Side-chain edits in a minibinder against a STAS domain-containing protein

The site on this STAS domain-containing protein from Burkholderiales posed a problem of mixed chemistry. Its largely helical surface set leucines, valines and a tyrosine among small hydroxyl-bearing residues, an aspartate and arginines. A binder had to cover the nonpolar groups while leaving the polar ones with either a partner or access to water.

Target sequence: MPDSLDTLQSLTSLTVHNATSALEQGLDAIRSGQTKFDLRNVKAVDSAAVSVMLTWQRAAQDAGGVLELKNLPNNLKNLTKLYGVCSLVSSTLTAEDCGSAGGHAERSPSDLHHH

Starting binder, 94 residues: HLSRREIEERKRRARREVAKLARKIDIIIKFLAKNPRYKRARAAFKRLRKDLAKVGDNEVLLKLFELLYPYAVPHLEKVMSKDDFREAMRLVRN

The two are predicted to dock like this:
Amino acid sequence: MPDSLDTLQSLTSLTVHNATSALEQGLDAIRSGQTKFDLRNVKAVDSAAVSVMLTWQRAAQDAGGVLELKNLPNNLKNLTKLYGVCSLVSSTLTAEDCGSAGGHAERSPSDLHHH
Amino acid sequence: HLSRREIEERKRRARREVAKLARKIDIIIKFLAKNPRYKRARAAFKRLRKDLAKVGDNEVLLKLFELLYPYAVPHLEKVMSKDDFREAMRLVRN
Repeated sequence: MPDSLDTLQSLTSLTVHNATSALEQGLDAIRSGQTKFDLRNVKAVDSAAVSVMLTWQRAAQDAGGVLELKNLPNNLKNLTKLYGVCSLVSSTLTAEDCGSAGGHAERSPSDLHHH
Repeated sequence: HLSRREIEERKRRARREVAKLARKIDIIIKFLAKNPRYKRARAAFKRLRKDLAKVGDNEVLLKLFELLYPYAVPHLEKVMSKDDFREAMRLVRN
């Protein structure tokens, strides 16, 4: 299948109400070799969204691949930052985009003799 | 296929497990409230607690929240003092 098809782009929510369905849809796509999920249309989120995305990432890693979650809306990004897993769920977001809680390699103040 | 009685027993077990997880999270929220430096971590667990209340007796949703909890706990270890983290985990185990 062409990688330009955004099979997850139709998702408008990631909440407890659709988490099971969204999880299976993404797992099926990963098994089919899809490496990019465009999440631009996800509007409603809760904590289930983070668990679903972590499960997708684990499944992709177990299959020996890399999964790119693209165009995370701000509500979804903020939720991943809240749990400190922003960089775990998105390979396209840098430590700068995720802030200090996003898994950026923190430097010990004792390792740096300045500020 | 599962009988009606077996389905209801699974739902009862799921409700008990949700309650157990909720108690662990409530203990952590209470502990994190002691020091304002932990306010971001506390917000994460308060959000988790709020959303866990939506699970009801659904086993699949319970498993998703059981998965998320151990990612939230390593985040605690990263942001808490060693002594505070050890004490919080001790309270959760009881």

All structures and changes in binding described here were computed, not measured in the laboratory. The starting binder met the target through its second and third helices. At each step, a script made one edit to the parent sequence, meaning the best design up to that point, and the variant was compared with it.

1. Y71E left predicted binding about the same. In helix 3 of the binder, the tyrosine had rested against the target's nonpolar L54, V85 and L88, whereas glutamate reached only L54. The ring's wider coverage apparently brought little net benefit, and the parent sequence was kept.

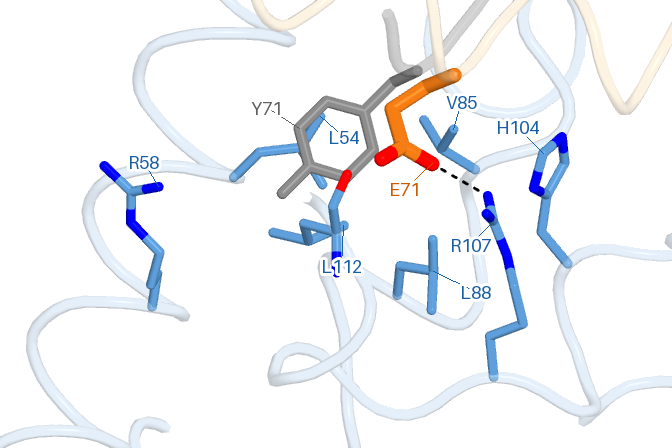
Binder edit Y71E, with the old side chain in gray, the new one in orange, and target residues including L54, V85 and L88 in blue. Throughout, dashed lines are the polar contacts of just the one model drawn; the discussion ignores those that don't recur across predictions.

2. A44Y made no clear difference to the prediction and was set aside. Both alanine and tyrosine at this helix 2 position lay against target L82, so the added bulk found no new partner. Nearby, binder R47 lost its hydrogen bond to the backbone of target V45.

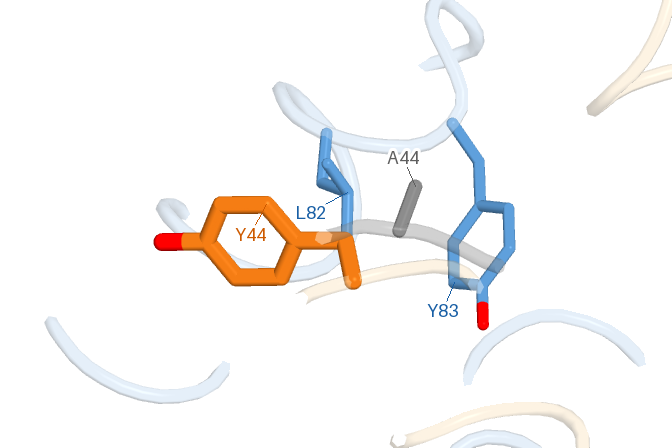
A44Y beside target L82 and Y83.

3. Y71R came out level with the parent sequence and was not retained. Arginine kept the contact with target V85 but gave up L54 and L88. Either charge had now been tolerated here, which suggested that the position did not need an aromatic ring.

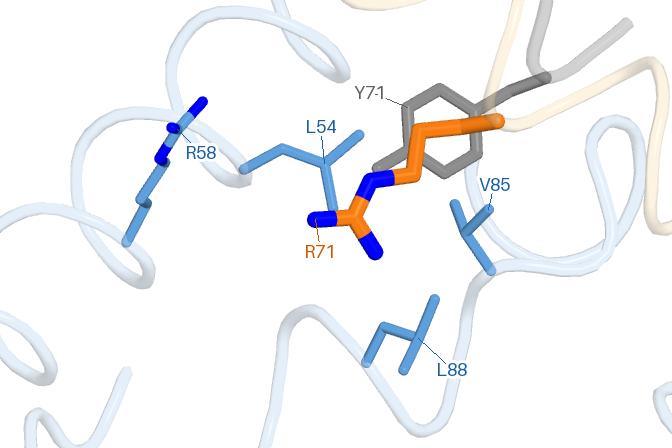
Y71R with target L54, R58, V85 and L88.

4. With R47Q, predicted binding was essentially unchanged. Glutamine in helix 2 still lay along target L79 and L82, but lacked the arginine's hydrogen bond to the target backbone at V45. As in step 2, that bond appeared dispensable. The parent sequence kept arginine.

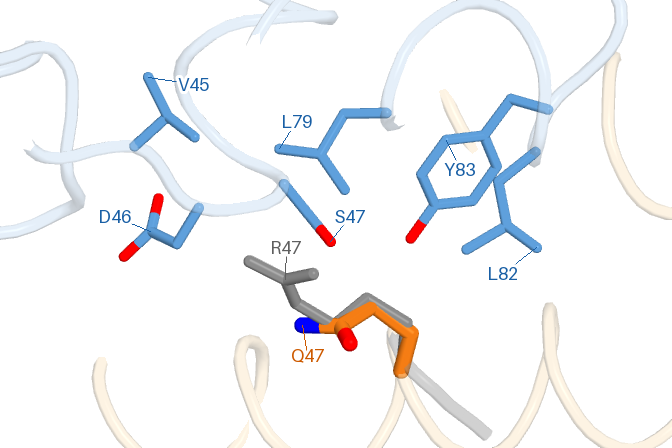
R47Q near target V45, L79 and L82.

5. L67T had no appreciable effect in the prediction and was dropped. This helix 3 leucine had only grazed target S51 and T55, and threonine just brushed S51. There was probably little interaction for a shorter side chain to lose.

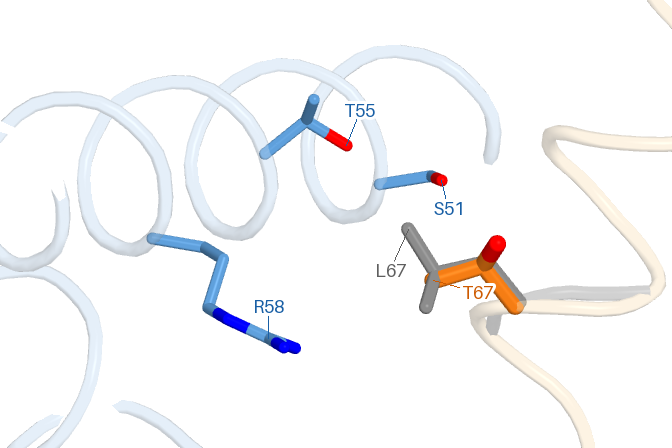
L67T with target S51, T55 and R58.

6. F65S was predicted to weaken binding. The helix 3 phenylalanine had covered target V16, S47 and A48, while serine made only a glancing contact with S51. Elsewhere, binder L67 gained target L54, and binder H75 lost target Y83 and G84. Removing a broad nonpolar face from these small target residues was the likely cost, and phenylalanine stayed.

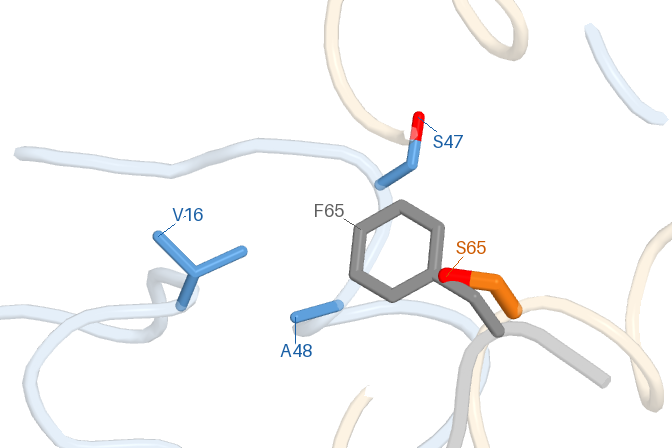
F65S with target V16, S47 and A48.

7. L61F came out behind in the prediction and was discarded. Like leucine, the ring at this helix 3 position touched target V16, but the neighbouring binder residue V60 lost its contact with target T20. The larger, stiffer side chain may have disturbed the local fit without adding a partner.

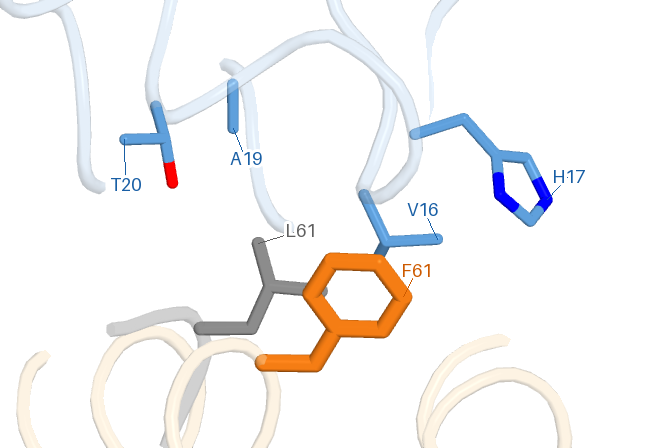
L61F near target V16, H17, A19 and T20.

8. L67Y was predicted to strengthen binding. Where leucine had scarcely reached target S51 and T55, tyrosine settled against L54 and R58. An aromatic ring can pair well with both a leucine and the flat end of an arginine, and its reach plausibly supplied what leucine and threonine had not. The gain came although binder H75 lost contact with target Y83 and G84. The edit entered the parent sequence.

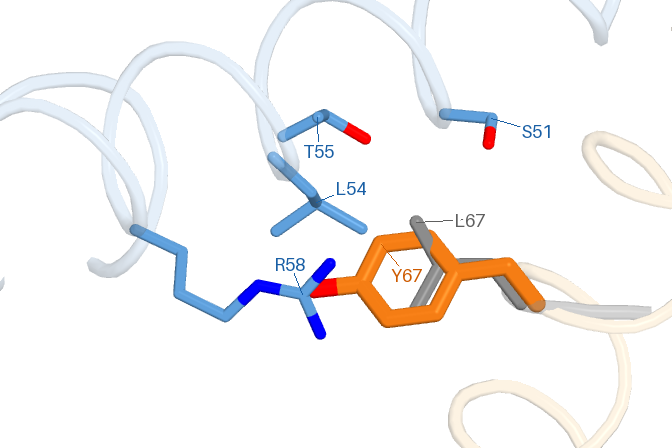
L67Y with target S51, L54, T55 and R58.

9. L48V fell far behind in the prediction and was rejected. The helix 2 leucine had both pressed against target Y83 and hydrogen-bonded to it through the binder backbone. Valine kept the contact but not the bond, while binder A44 gained target Y83 and binder R47 lost target L82. A shorter side chain, branched close to the backbone, may have altered how the helix sat against the tyrosine.

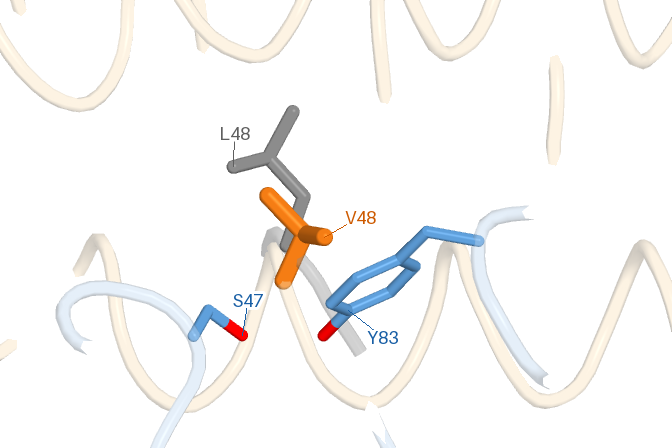
L48V beside target S47 and Y83.

10. The prediction for V60T was much the same as for the parent sequence, which was kept. Threonine resembles valine in shape and preserved the contact between helix 3 and target T20. That partly polar spot seemed to accept a hydroxyl as readily as a methyl group.

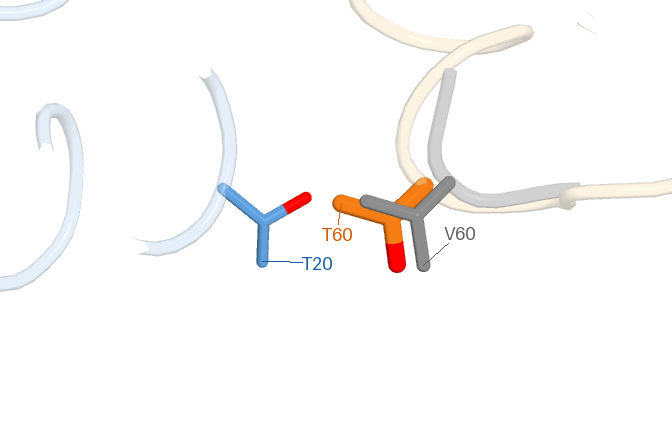
V60T beside target T20.

11. R40K was about neutral for predicted binding and was not carried forward. Both residues only skimmed target L82 from helix 2, so the edit preserved the positive charge at a position with little direct involvement.

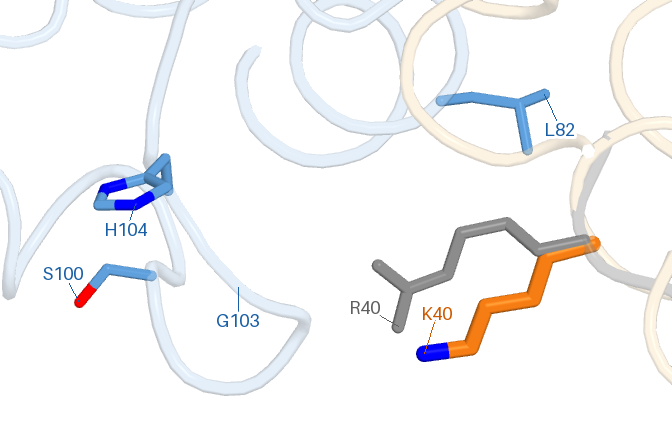
R40K with target L82, S100, G103 and H104.

12. K54I was predicted to weaken binding greatly. The helix 2 lysine had lain against target V16 and formed a salt bridge with target D46. Isoleucine kept only the nonpolar contact, and a regained contact between binder H75 and target G84 did not compensate. Because binder D51 also sat close to target D46, the lysine may have both attracted the target and eased repulsion between the two acids. It remained in the parent sequence.

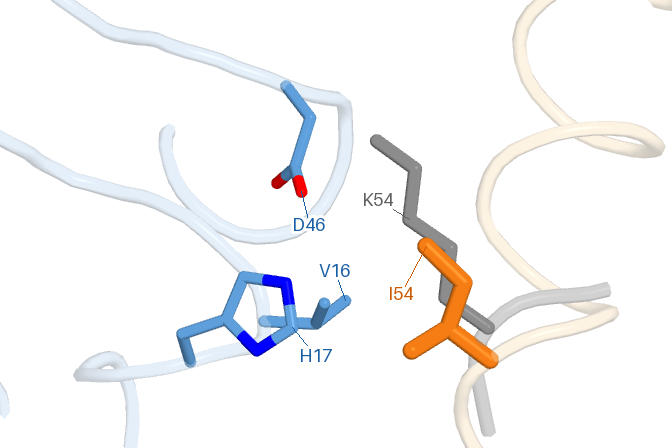
K54I with target V16, H17 and D46.

13. L2P produced no evident change in the prediction and was left out. Neither residue at this loop position near the binder's amino terminus made a lasting contact with the target.

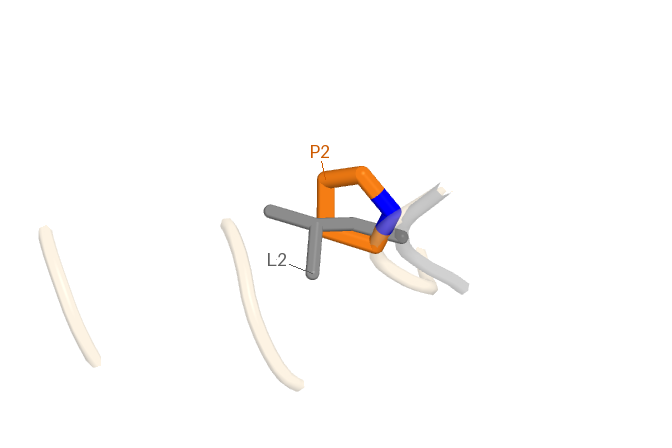
L2P, with no target residue near enough to be drawn.

14. L68Y came out far behind the parent sequence in the prediction and was not kept. From helix 3, leucine had fitted among target S47, V50 and Y83. Tyrosine lost S47, kept the others and formed a hydrogen bond to the Y83 backbone. Other binder contacts rearranged: L48 no longer packed against target Y83, A44 gained packing and a backbone hydrogen bond there, R47 left target L82, and H75 reached target G84. The ring probably crowded this region at a cost that the new hydrogen bonds could not repay.

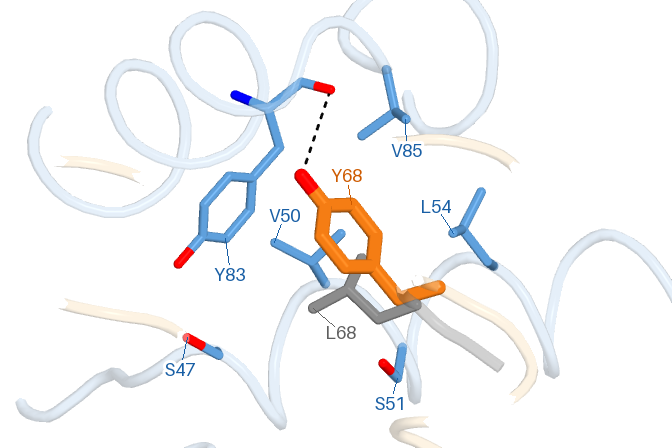
L68Y among target S47, V50, S51 and Y83.

15. A44E weakened predicted binding, so alanine stayed. Glutamate still touched target L82, but the binder shifted on the target, and its R47 lost both target L82 and the hydrogen bond to the target's V45 backbone. Since tyrosine had been tolerated here in an earlier parent sequence, a charge beside the nonpolar L82 was a likelier cause than size.

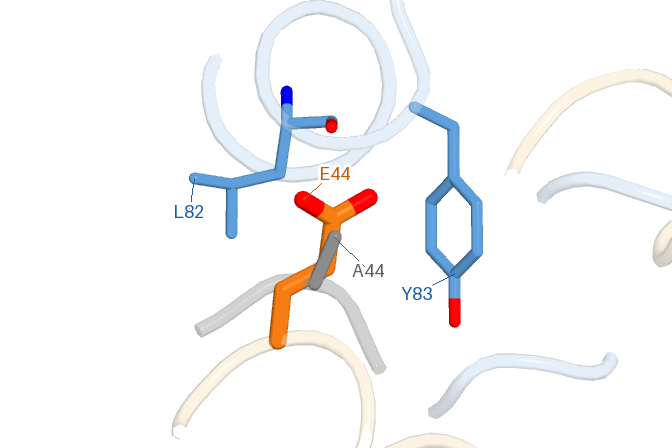
A44E beside target L82 and Y83.

16. Y71K came out ahead in the prediction and joined L67Y in the parent sequence. Lysine retained target L54 but not V85 or L88, while binder L64 gained target V52 and binder R47 lost target L82. These contacts did not clearly explain the gain. Glutamate had also touched only L54, and arginine had also been positive, yet neither had helped. Both were tried before L67Y, so an effect specific to lysine could not be separated from one that depended on the new neighbour.

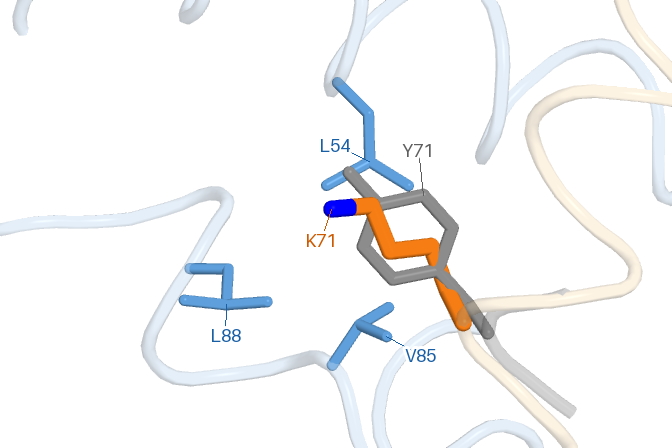
Y71K with target L54, V85 and L88.

17. For L68R, the prediction was a large loss of binding, and the edit was rejected. The variant could not be placed on the target with confidence, so its contacts were unknown. Leucine had occupied the space among target S47, V50 and Y83, where a long, charged side chain would presumably be hard to accommodate. Together with step 14, this pointed to limited room for larger, more polar residues.

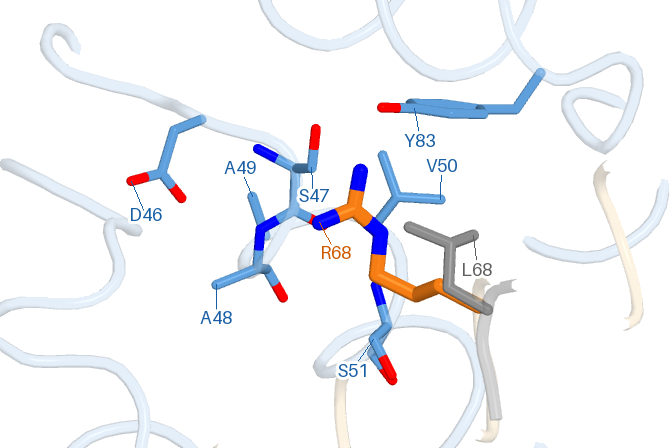
L68R, laid onto the earlier design's pose, with target D46, S47, V50 and Y83.

18. P74A was predicted to strengthen binding and was adopted. Neither proline nor alanine at this helix 3 position made a persistent contact with the target, but binder A72 now rested against target Y83. Proline lacks the backbone amide hydrogen that helices use for bonding, so alanine may have acted indirectly, letting this stretch take a better-fitting shape.

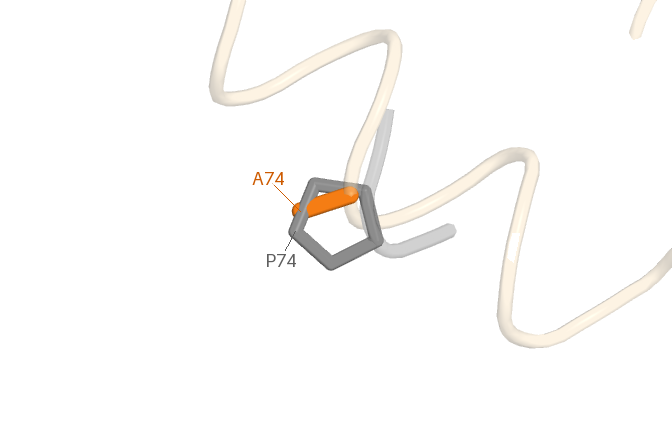
P74A, with no target residue close enough to be shown.

The best design carried L67Y/Y71K/P74A, all in helix 3. It came out far ahead of the starting binder in the prediction, and its interface was modelled with confidence. The contacts of binder R47 with target L82 and of binder H75 with target Y83 and G84, which had come and gone along the way, were present in this model.

Final binder sequence: HLSRREIEERKRRARREVAKLARKIDIIIKFLAKNPRYKRARAAFKRLRKDLAKVGDNEVLLKLFEYLYPKAVAHLEKVMSKDDFREAMRLVRN

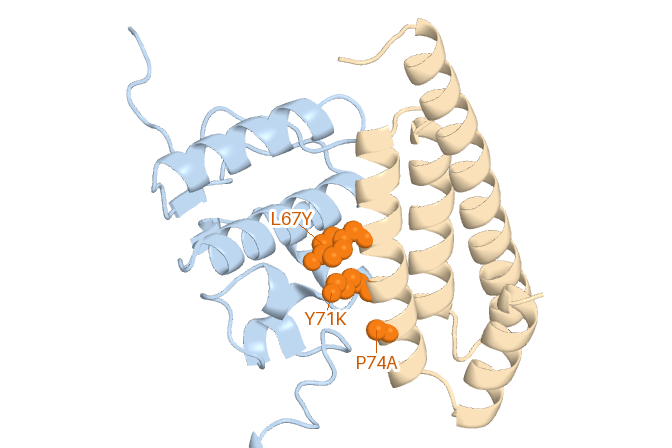
The final complex, with the target in pale blue, the binder in pale orange and the side chains changed by L67Y/Y71K/P74A as orange spheres.

Overall, the predictions favored a closely fitted nonpolar centre with a charge pair beside it. Binder positions 48 and 68 did best as leucines around target Y83, position 65 as phenylalanine over target V16, S47 and A48, and position 61 as leucine against V16. Position 54 favored a positive side chain able to reach target D46. Binder D51 and the backbone of binder L64 hydrogen-bonded to target S47 and S51, respectively, although neither position was edited. Further along helix 3, the predictions favored tyrosine at 67 against target L54 and R58, lysine at 71 in that tyrosine's company, and alanine over proline at 74. Binder positions 2, 40, 47 and 60 tolerated the one replacement tried at each. The changes to avoid, by the same predictions, were above all a larger polar or charged residue at 68, valine at 48 and loss of the charge at 54, followed by serine at 65, phenylalanine at 61 and an acid at 44.